How does a small helical protein grip the face of a sheet? On our target, a PaaI family thioesterase from Mesobacillus maritimus, the site mixes greasy side chains with hydroxyls, amides and charges. A binder has to cover the former without leaving the latter short of partners.

Here is the target: MSLIESYEAIPYWKLIGIKVDSVEENSARIKLNIHEDLLNGNDILHGGVVTSLLDAVMGINLKLNIGEASYATVSLTSQFLKAVKADETIFATAVPVQKGRSIACMEARLFNQNGDIIGMGIGTFKIRQPK

And here is the starting minibinder, 66 residues with two helices: RRRMTEAEAYREDRALLRLLQAALDILEAYMDYGFDEDDDDDDADELRQFIETLEEYIDELEERLQ

Backbone model:
């Protein structure tokens, strides 16, 4: 099973509807079509879903760069920059800010179909090498 | 994603600076009490070096935004 197939099969990815949009050398862009079940009480995309997308894109992009190693999230910090409504599609990218042997810092960005930034995040991750 | 304007780039770099400062604070706290019995001295040295490099990156970003 490819890494892409493995990530799209994650129950939480399936629950929310997260898909891989494209893969380049050692990076992946993901996407989410915003359906009504993802909205908050003001009919805009729930902040928890924004944070979930940021975490998801950081995770797949970190995994692409650590091989057989595993990782665990230490922290996630999110900035919510623009409201998103139902029927929009959101894209996400992530890059390492810094990656060591056992610690990484990842930056993620979310944008709509027009290229407007809707959210940003920084995550820190512990990396555990296989035995 | 489309090419960003200068104003967009500035705004996004300001947001990134705030996020990195929060991450730095968390990592510094992790130095104080985040290691357990399974961690070794090399892990602490790596985290210390990681923090120093991150501080340099934050300083460079701050200079760009001045």
């Amino acid at each position: 099973m490819s890494l892409i197939e493995s990530y799209e099969a994650i129950p939480y990815w399936k629950l929310i509807g997260i898909k891989v949009d494209s893969v380049e050398e050692n990076s992946a862009r993901i996407k989410l079509n915003i359906h009504e079940d993802l909205l908050n009480g003001n009919d805009i995309l729930h902040g928890g879903v924004v944070t979930s997308l940021l975490d998801a894109v950081m995770g797949i992009n970190l995994k692409l760069n650590i091989g057989e190693a595993s990782y665990a999230t230490v922290s996630l910090t999110s900035q919510f920059l623009k409201a998103v409504k139902a029927d929009e599609t959101i894209f996400a990218t992530a890059v390492p800010v810094q990656k060591g042997r056992s610690i990484a810092c990842m930056e993620a960005r979310l944008f709509n179909q027009n290229g407007d930034i809707i959210g940003m995040g920084i995550g820190t991750f512990k990396i555990r090498q296989p035995k | 994603r489309r090419r960003m304007t200068e104003a967009e780039a500035y705004r996004e770099d300001r947001a990134l600076l705030r996020l990195l400062q929060a991450a730095l604070d968390i990592l510094e706290a992790y130095m104080d009490y985040g290691f357990d019995e399974d961690d070794d001295d090399d892990d602490a040295d790596e985290l210390r070096q990681f923090i120093e490099t991150l501080e340099e990156y934050i300083d460079e970003l701050e200079e760009r935004l001045q």

Nothing here is measured: structures and binding effects alike are computed predictions. We compare each variant with the parent, the best design so far, and substitutions carry forward only when a variant replaces it.

## Variant 1

We begin with L19I, L27V, D42V and E46P. Binder Leu19 lies across the target's Thr77, Gln79, Met120, Gly121 and Ile122, while Leu27 touches target Thr124. Asp42 has no steady partner, and Glu46 hydrogen-bonds to the target's Arg101–Ser102 loop.

Together they are predicted to diminish binding sharply, and no reliable pose emerges. Proline may disrupt the second helix, but we cannot single it out.

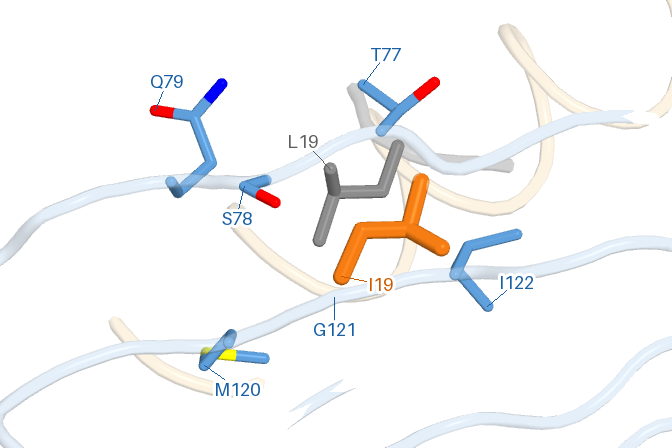
L19I laid onto the parent's pose, with the old side chain gray, the new one orange and target residues, including Thr77, Met120 and Ile122, blue. Each close-up shows one of several predicted models, with close polar atoms joined by dashes; the text goes by what most predictions agree on, which may be fewer bonds.

## Variant 2

R1T replaces an arginine that rests on target Phe111 and hydrogen-bonds to the Gly115 backbone, near positively charged Arg109.

This is predicted to diminish binding. Threonine finds no lasting contact, so the arginine's interactions probably outweigh any repulsion.

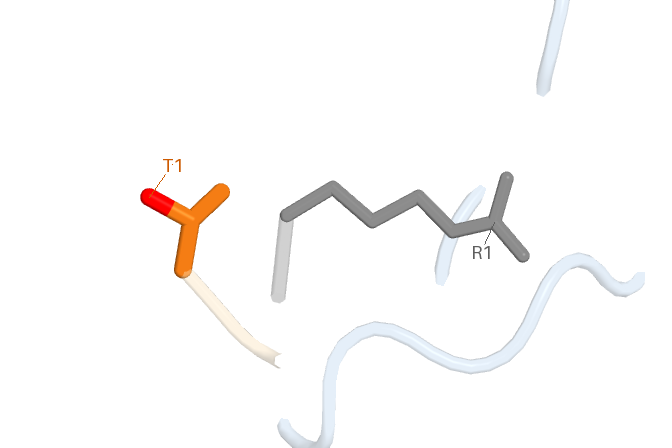
R1T, with the old binder laid onto the new pose and no target residue near enough to draw.

## Variant 3

R2K and L19A alter the binder's Arg2, which forms a salt bridge with target Asp116, and the leucine spanning the strands.

Predicted binding is greatly diminished, and the binder cannot be placed with confidence. Alanine may leave a hollow, though the lysine could also matter.

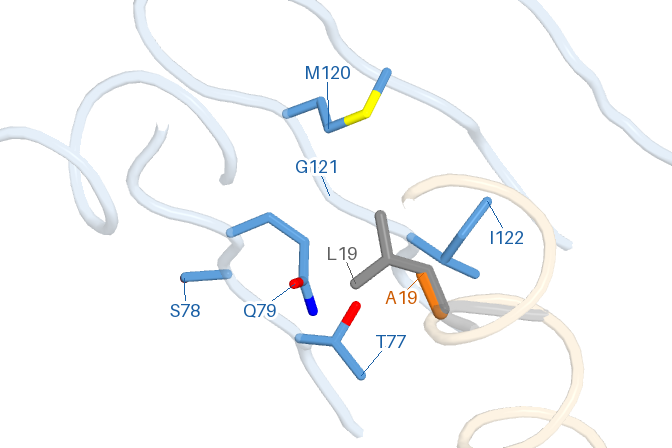
L19A beside target Thr77, Gln79 and Ile122.

## Variant 4

Next come E46A and L54Y. Binder Glu46 holds the target loop, and Leu54 has a backbone hydrogen bond with target Gln98.

The pair is predicted to diminish binding severely, leaving the pose uncertain. Losing the carboxylate's hydrogen bonds is one plausible cause, and tyrosine's bulk is another.

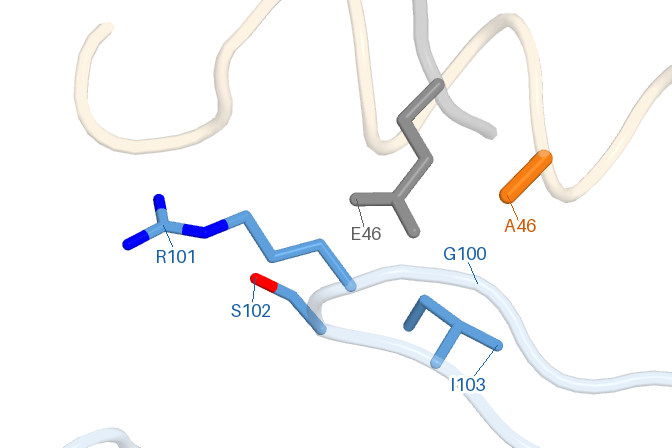
E46A beside target Gly100, Arg101, Ser102 and Ile103.

## Variant 5

L19T and L54M change the leucine over the strands and the one beside target Gln98.

We see steeply diminished predicted binding and no dependable pose. Threonine may be too small and polar to cover target Met120 and Ile122, but its effect is not isolated.

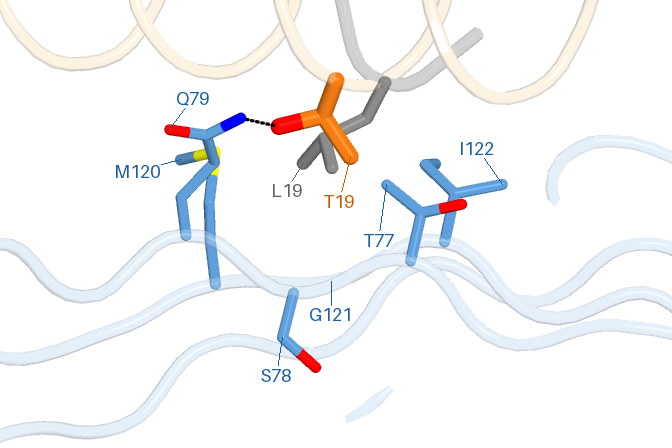
L19T near target Gln79, Met120 and Ile122.

## Variant 6

E12K accompanies L19F. Binder Glu12 pairs with target Arg109 and, like Leu19, touches target Met120.

These are predicted to diminish binding heavily. With no trustworthy pose, charge repulsion and crowding by the ring remain guesses.

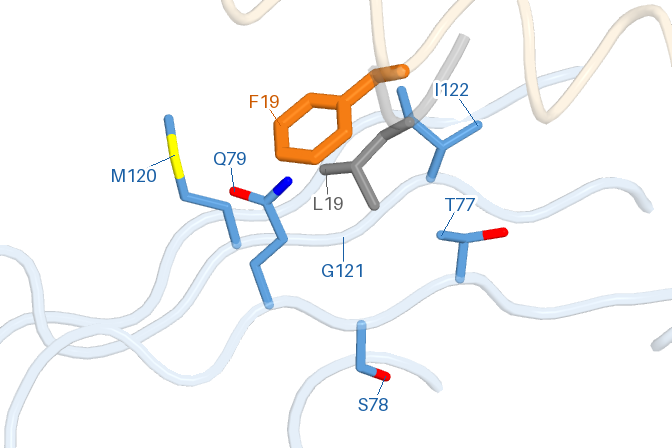
L19F near target Thr77, Gly121 and Ile122.

## Variant 7

L19V shortens the same leucine, while F50Y adds a hydroxyl to a ring touching target Gln98, Ile103 and Cys105, among others.

The combination is predicted to diminish binding, and placement is again unsure. Valine may cover too little, or the hydroxyl may be costly to bury.

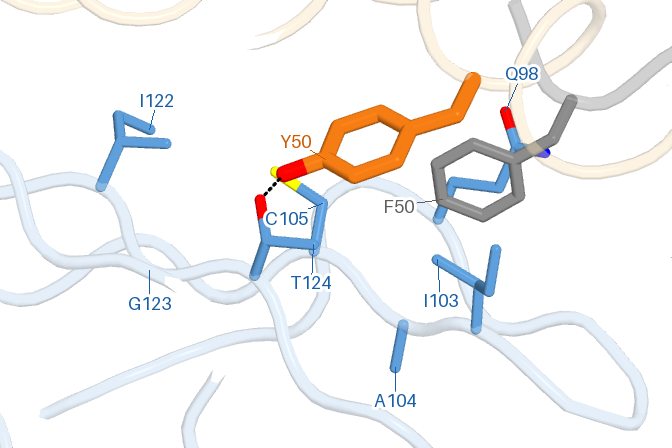
F50Y among target Gln98, Ile103 and Cys105.

## Variant 8

Now take M4L and A23E. Binder Met4 only grazes target Arg109, and Ala23 just reaches target Ile122 and Thr124.

This variant is predicted to boost binding and becomes the parent. Leu4 has no steady contact, but Glu23 lies against target Ile122 and hydrogen-bonds to Ser75 and Thr124. Giving those polar groups an acceptor is a likely explanation, although both substitutions arrive together.

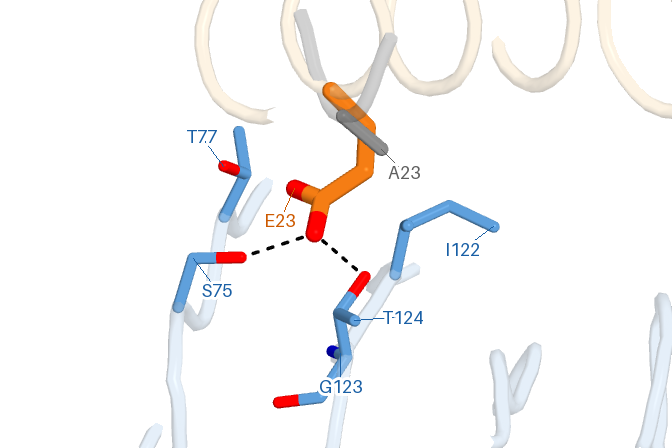
A23E facing target Ser75, Ile122 and Thr124.

## Variant 9

E37D shortens a loop residue with no regular partner, and T53A trims one resting on target Gln98.

Predicted binding gets a boost, so both carry forward. Ala53 still meets Gln98, Asp37 remains free, and binder Phe50 regains contact with target Lys99. These small shifts do not clearly explain the gain.

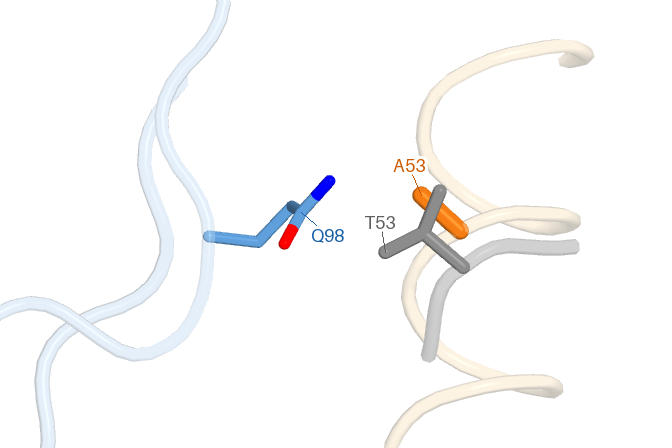
T53A next to target Gln98.

## Variant 10

L19I and L20A change neighboring leucines. Both touch target Ile122, and Leu20 also reaches target Val97.

The prediction is greatly diminished binding. Ile19 keeps most of its partners, whereas Ala20 loses Val97 and scarcely meets Ile122. Reduced nonpolar cover may add to any cost of isoleucine's shape.

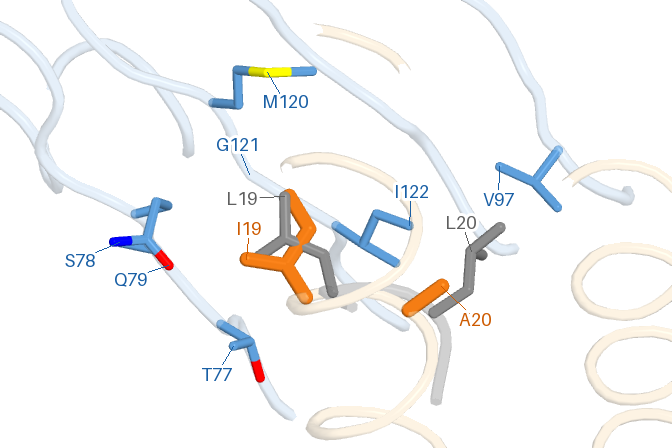
L19I and L20A over target Val97, Met120 and Ile122.

## Variant 11

Here L19I, over the strands, joins I26R. Binder Ile26 only brushes target Ser75 and Thr77.

The two are predicted to diminish binding. Arg26 hydrogen-bonds to Thr77, but binder Leu16 and Phe50 lose some packing, suggesting that the helices sit less snugly.

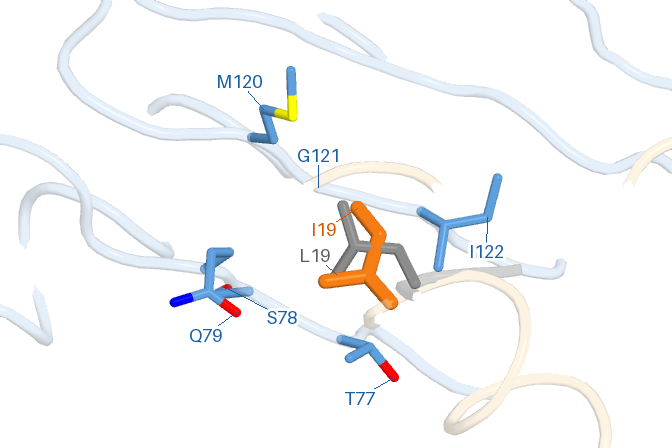
L19I against target Thr77, Gln79 and Met120.

## Variant 12

This one combines R1S, E12V, L19I and D36G. Binder Arg1 touches target Phe111 and Gly115, Glu12 pairs with target Arg109, Leu19 covers the strands, and Asp36 has no stable contact.

Binding is predicted to diminish markedly. Ser1 gives up the arginine's contacts, Val12 loses the salt bridge, and Ile19 no longer reaches target Met120 or Gly121. The losses probably accumulate.

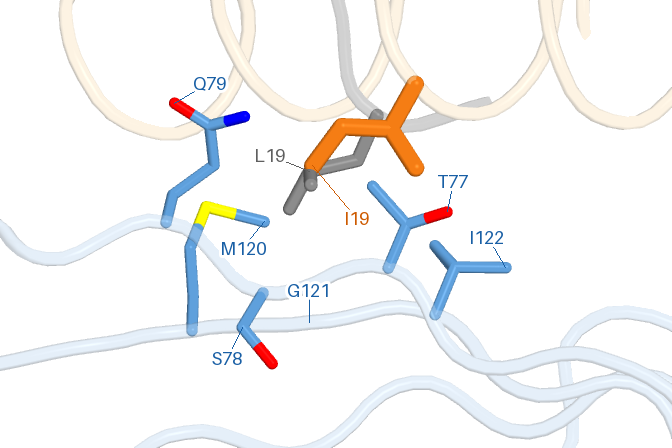
L19I with target Thr77, Met120 and Gly121.

## Variant 13

What about I26R alone, replacing the isoleucine that skims target Ser75 and Thr77?

It is predicted to boost binding and enters the parent. Arg26 lies against Ser75 and hydrogen-bonds to it, so a long donor seems to suit this hydroxyl-rich patch. Variant 11 differs only by L19I, which implicates Ile19 in that setting.

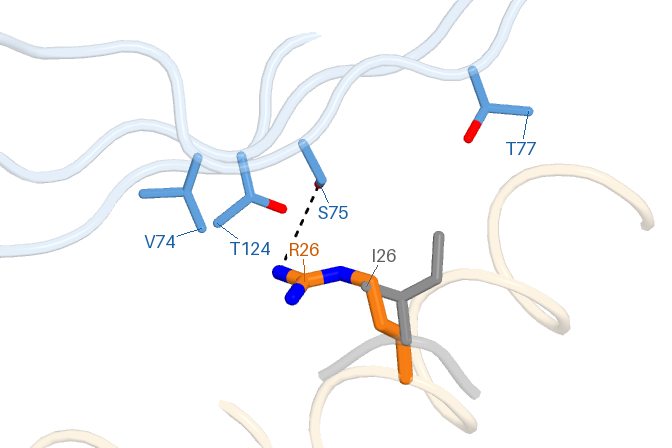
I26R beside target Ser75, Thr77 and Thr124.

## Variant 14

L19I now comes with Q49A. Binder Leu19 still spans the strands, while Gln49 has no persistent partner.

Predicted binding diminishes sharply. Ile19 touches the same residues, though binder Leu20 loses target Val97. The contacts hardly account for so large a drop.

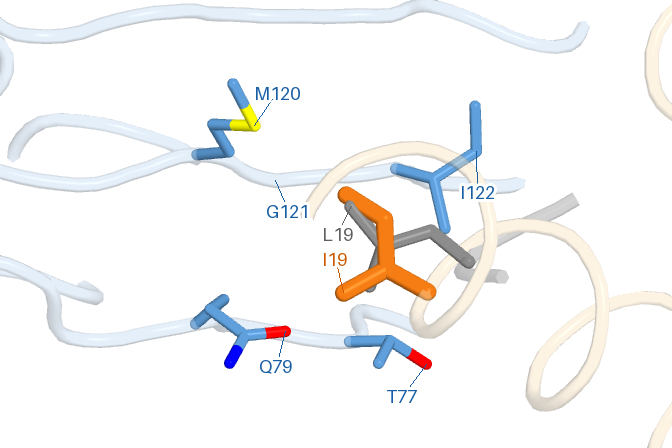
L19I over target Gln79, Met120 and Ile122.

## Variant 15

Consider A15Y, L16M, F35L and F50V. Binder Ala15 touches target Met120, Leu16 touches target Glu107, and Phe35 has no steady partner. Phe50 covers target Gln98 and Ile103 through Cys105.

The set is predicted to boost binding, giving us a new parent. Tyr15 extends to target Gln79 and Leu81, Met16 adds Met120, Leu35 stays free, and Val50 keeps only Gln98 and Cys105. Binder Asp43 also engages target Ser102 and Lys126. Broader coverage may be responsible, but no substitution earns the credit alone.

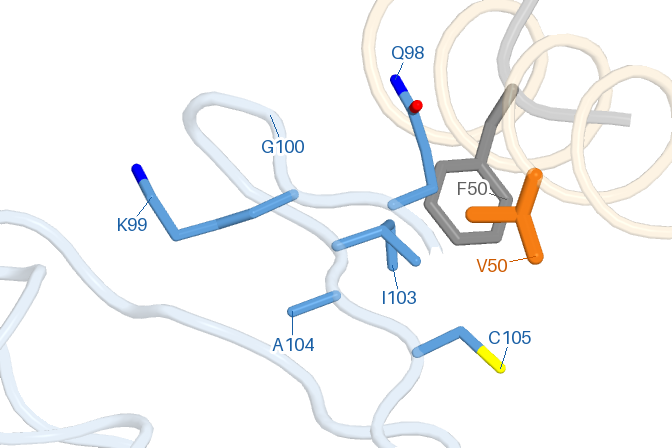
F50V near target Gln98, Ile103 and Cys105.

## Variant 16

E12K by itself reverses the charge of a glutamate that pairs with target Arg109 and touches Ile117.

The reversal is predicted to diminish binding. Lys12 rests on target Met120, the salt bridge disappears, and the binder's first two arginines lose contacts with target Gly115. Arg109 apparently favors an acidic partner.

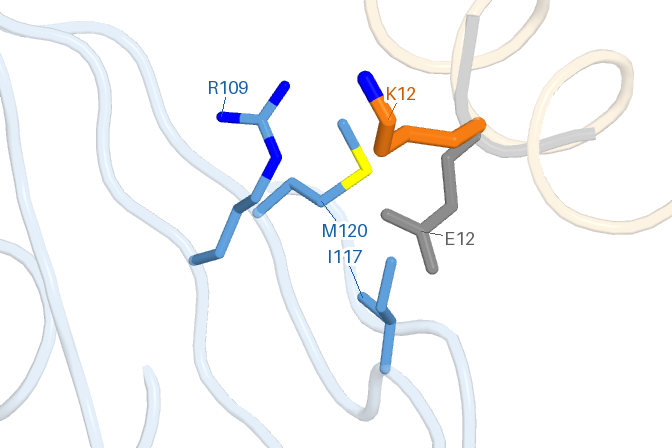
E12K facing target Arg109, Ile117 and Met120.

## Variant 17

Now L19I stands alone, replacing the leucine on target Thr77, Gln79 and Met120 through Ile122.

Predicted binding is essentially unchanged, and the parent stays. Ile19 keeps all those partners. Given its earlier cost, tolerance for isoleucine seems to depend on the surrounding binder residues.

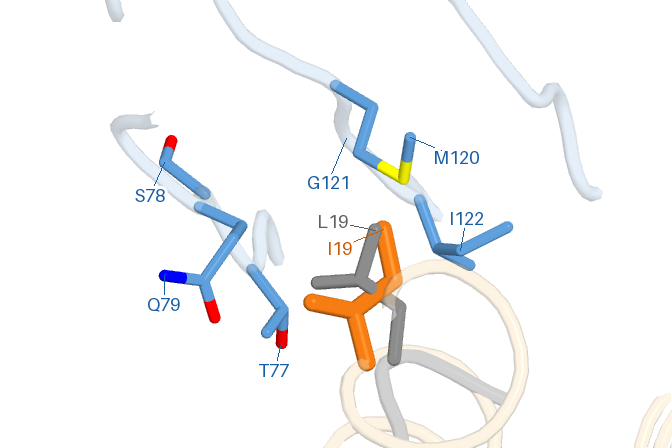
L19I across target Thr77, Gln79 and Ile122.

## Variant 18

D42E lengthens an aspartate that only glances off target Ser102.

Binding is predicted to hold about level, so the parent is retained. Glu42 now rests against Ser102, but this contact presumably adds little.

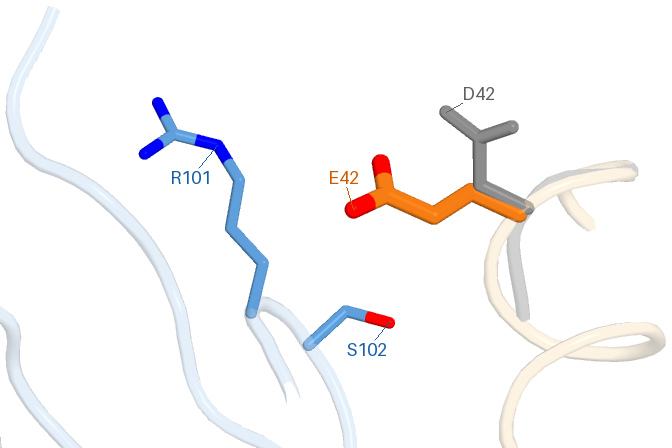
D42E beside target Arg101 and Ser102.

## What the predictions favor

The best design is variant 15, with far better predicted binding than the start and a confidently modelled interface. It carries M4L, A15Y, L16M, A23E, I26R, F35L, E37D, F50V and T53A.

Its sequence is: RRRLTEAEAYREDRYMLRLLQAELDRLEAYMDYGLDDDDDDDDADELRQVIEALEEYIDELEERLQ

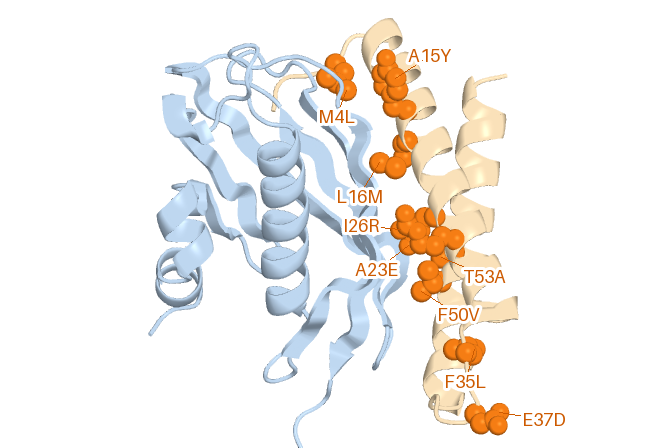
The final complex, with the target pale blue, the binder pale orange and side chains that differ from the start as orange spheres.

So what does this target want? The predictions favor a nonpolar center, with binder Tyr15, Met16, Leu19 and Leu20 covering the strands around target Met120 and Ile122. Beside it, they favor long hydrogen-bonding side chains at binder positions 23 and 26, reaching target Ser75, Thr77 and Thr124.

At one edge, the preferred design has an acid at position 12 opposite target Arg109, and arginines at 1 and 2 along the target's Asn114–Asp116 loop. At the other, binder Asp43 pairs with target Lys126, Glu46 holds the loop around target Ser102, and a compact Val50 meets target Gln98 and Cys105.

The predictions argue against lysine at binder position 12 and threonine at 1. Less directly, because these come only in combinations, they warn against shrinking Leu20 or removing the carboxylate at 46. And at position 19, where even isoleucine is tolerated in just one setting, they make leucine the safest choice.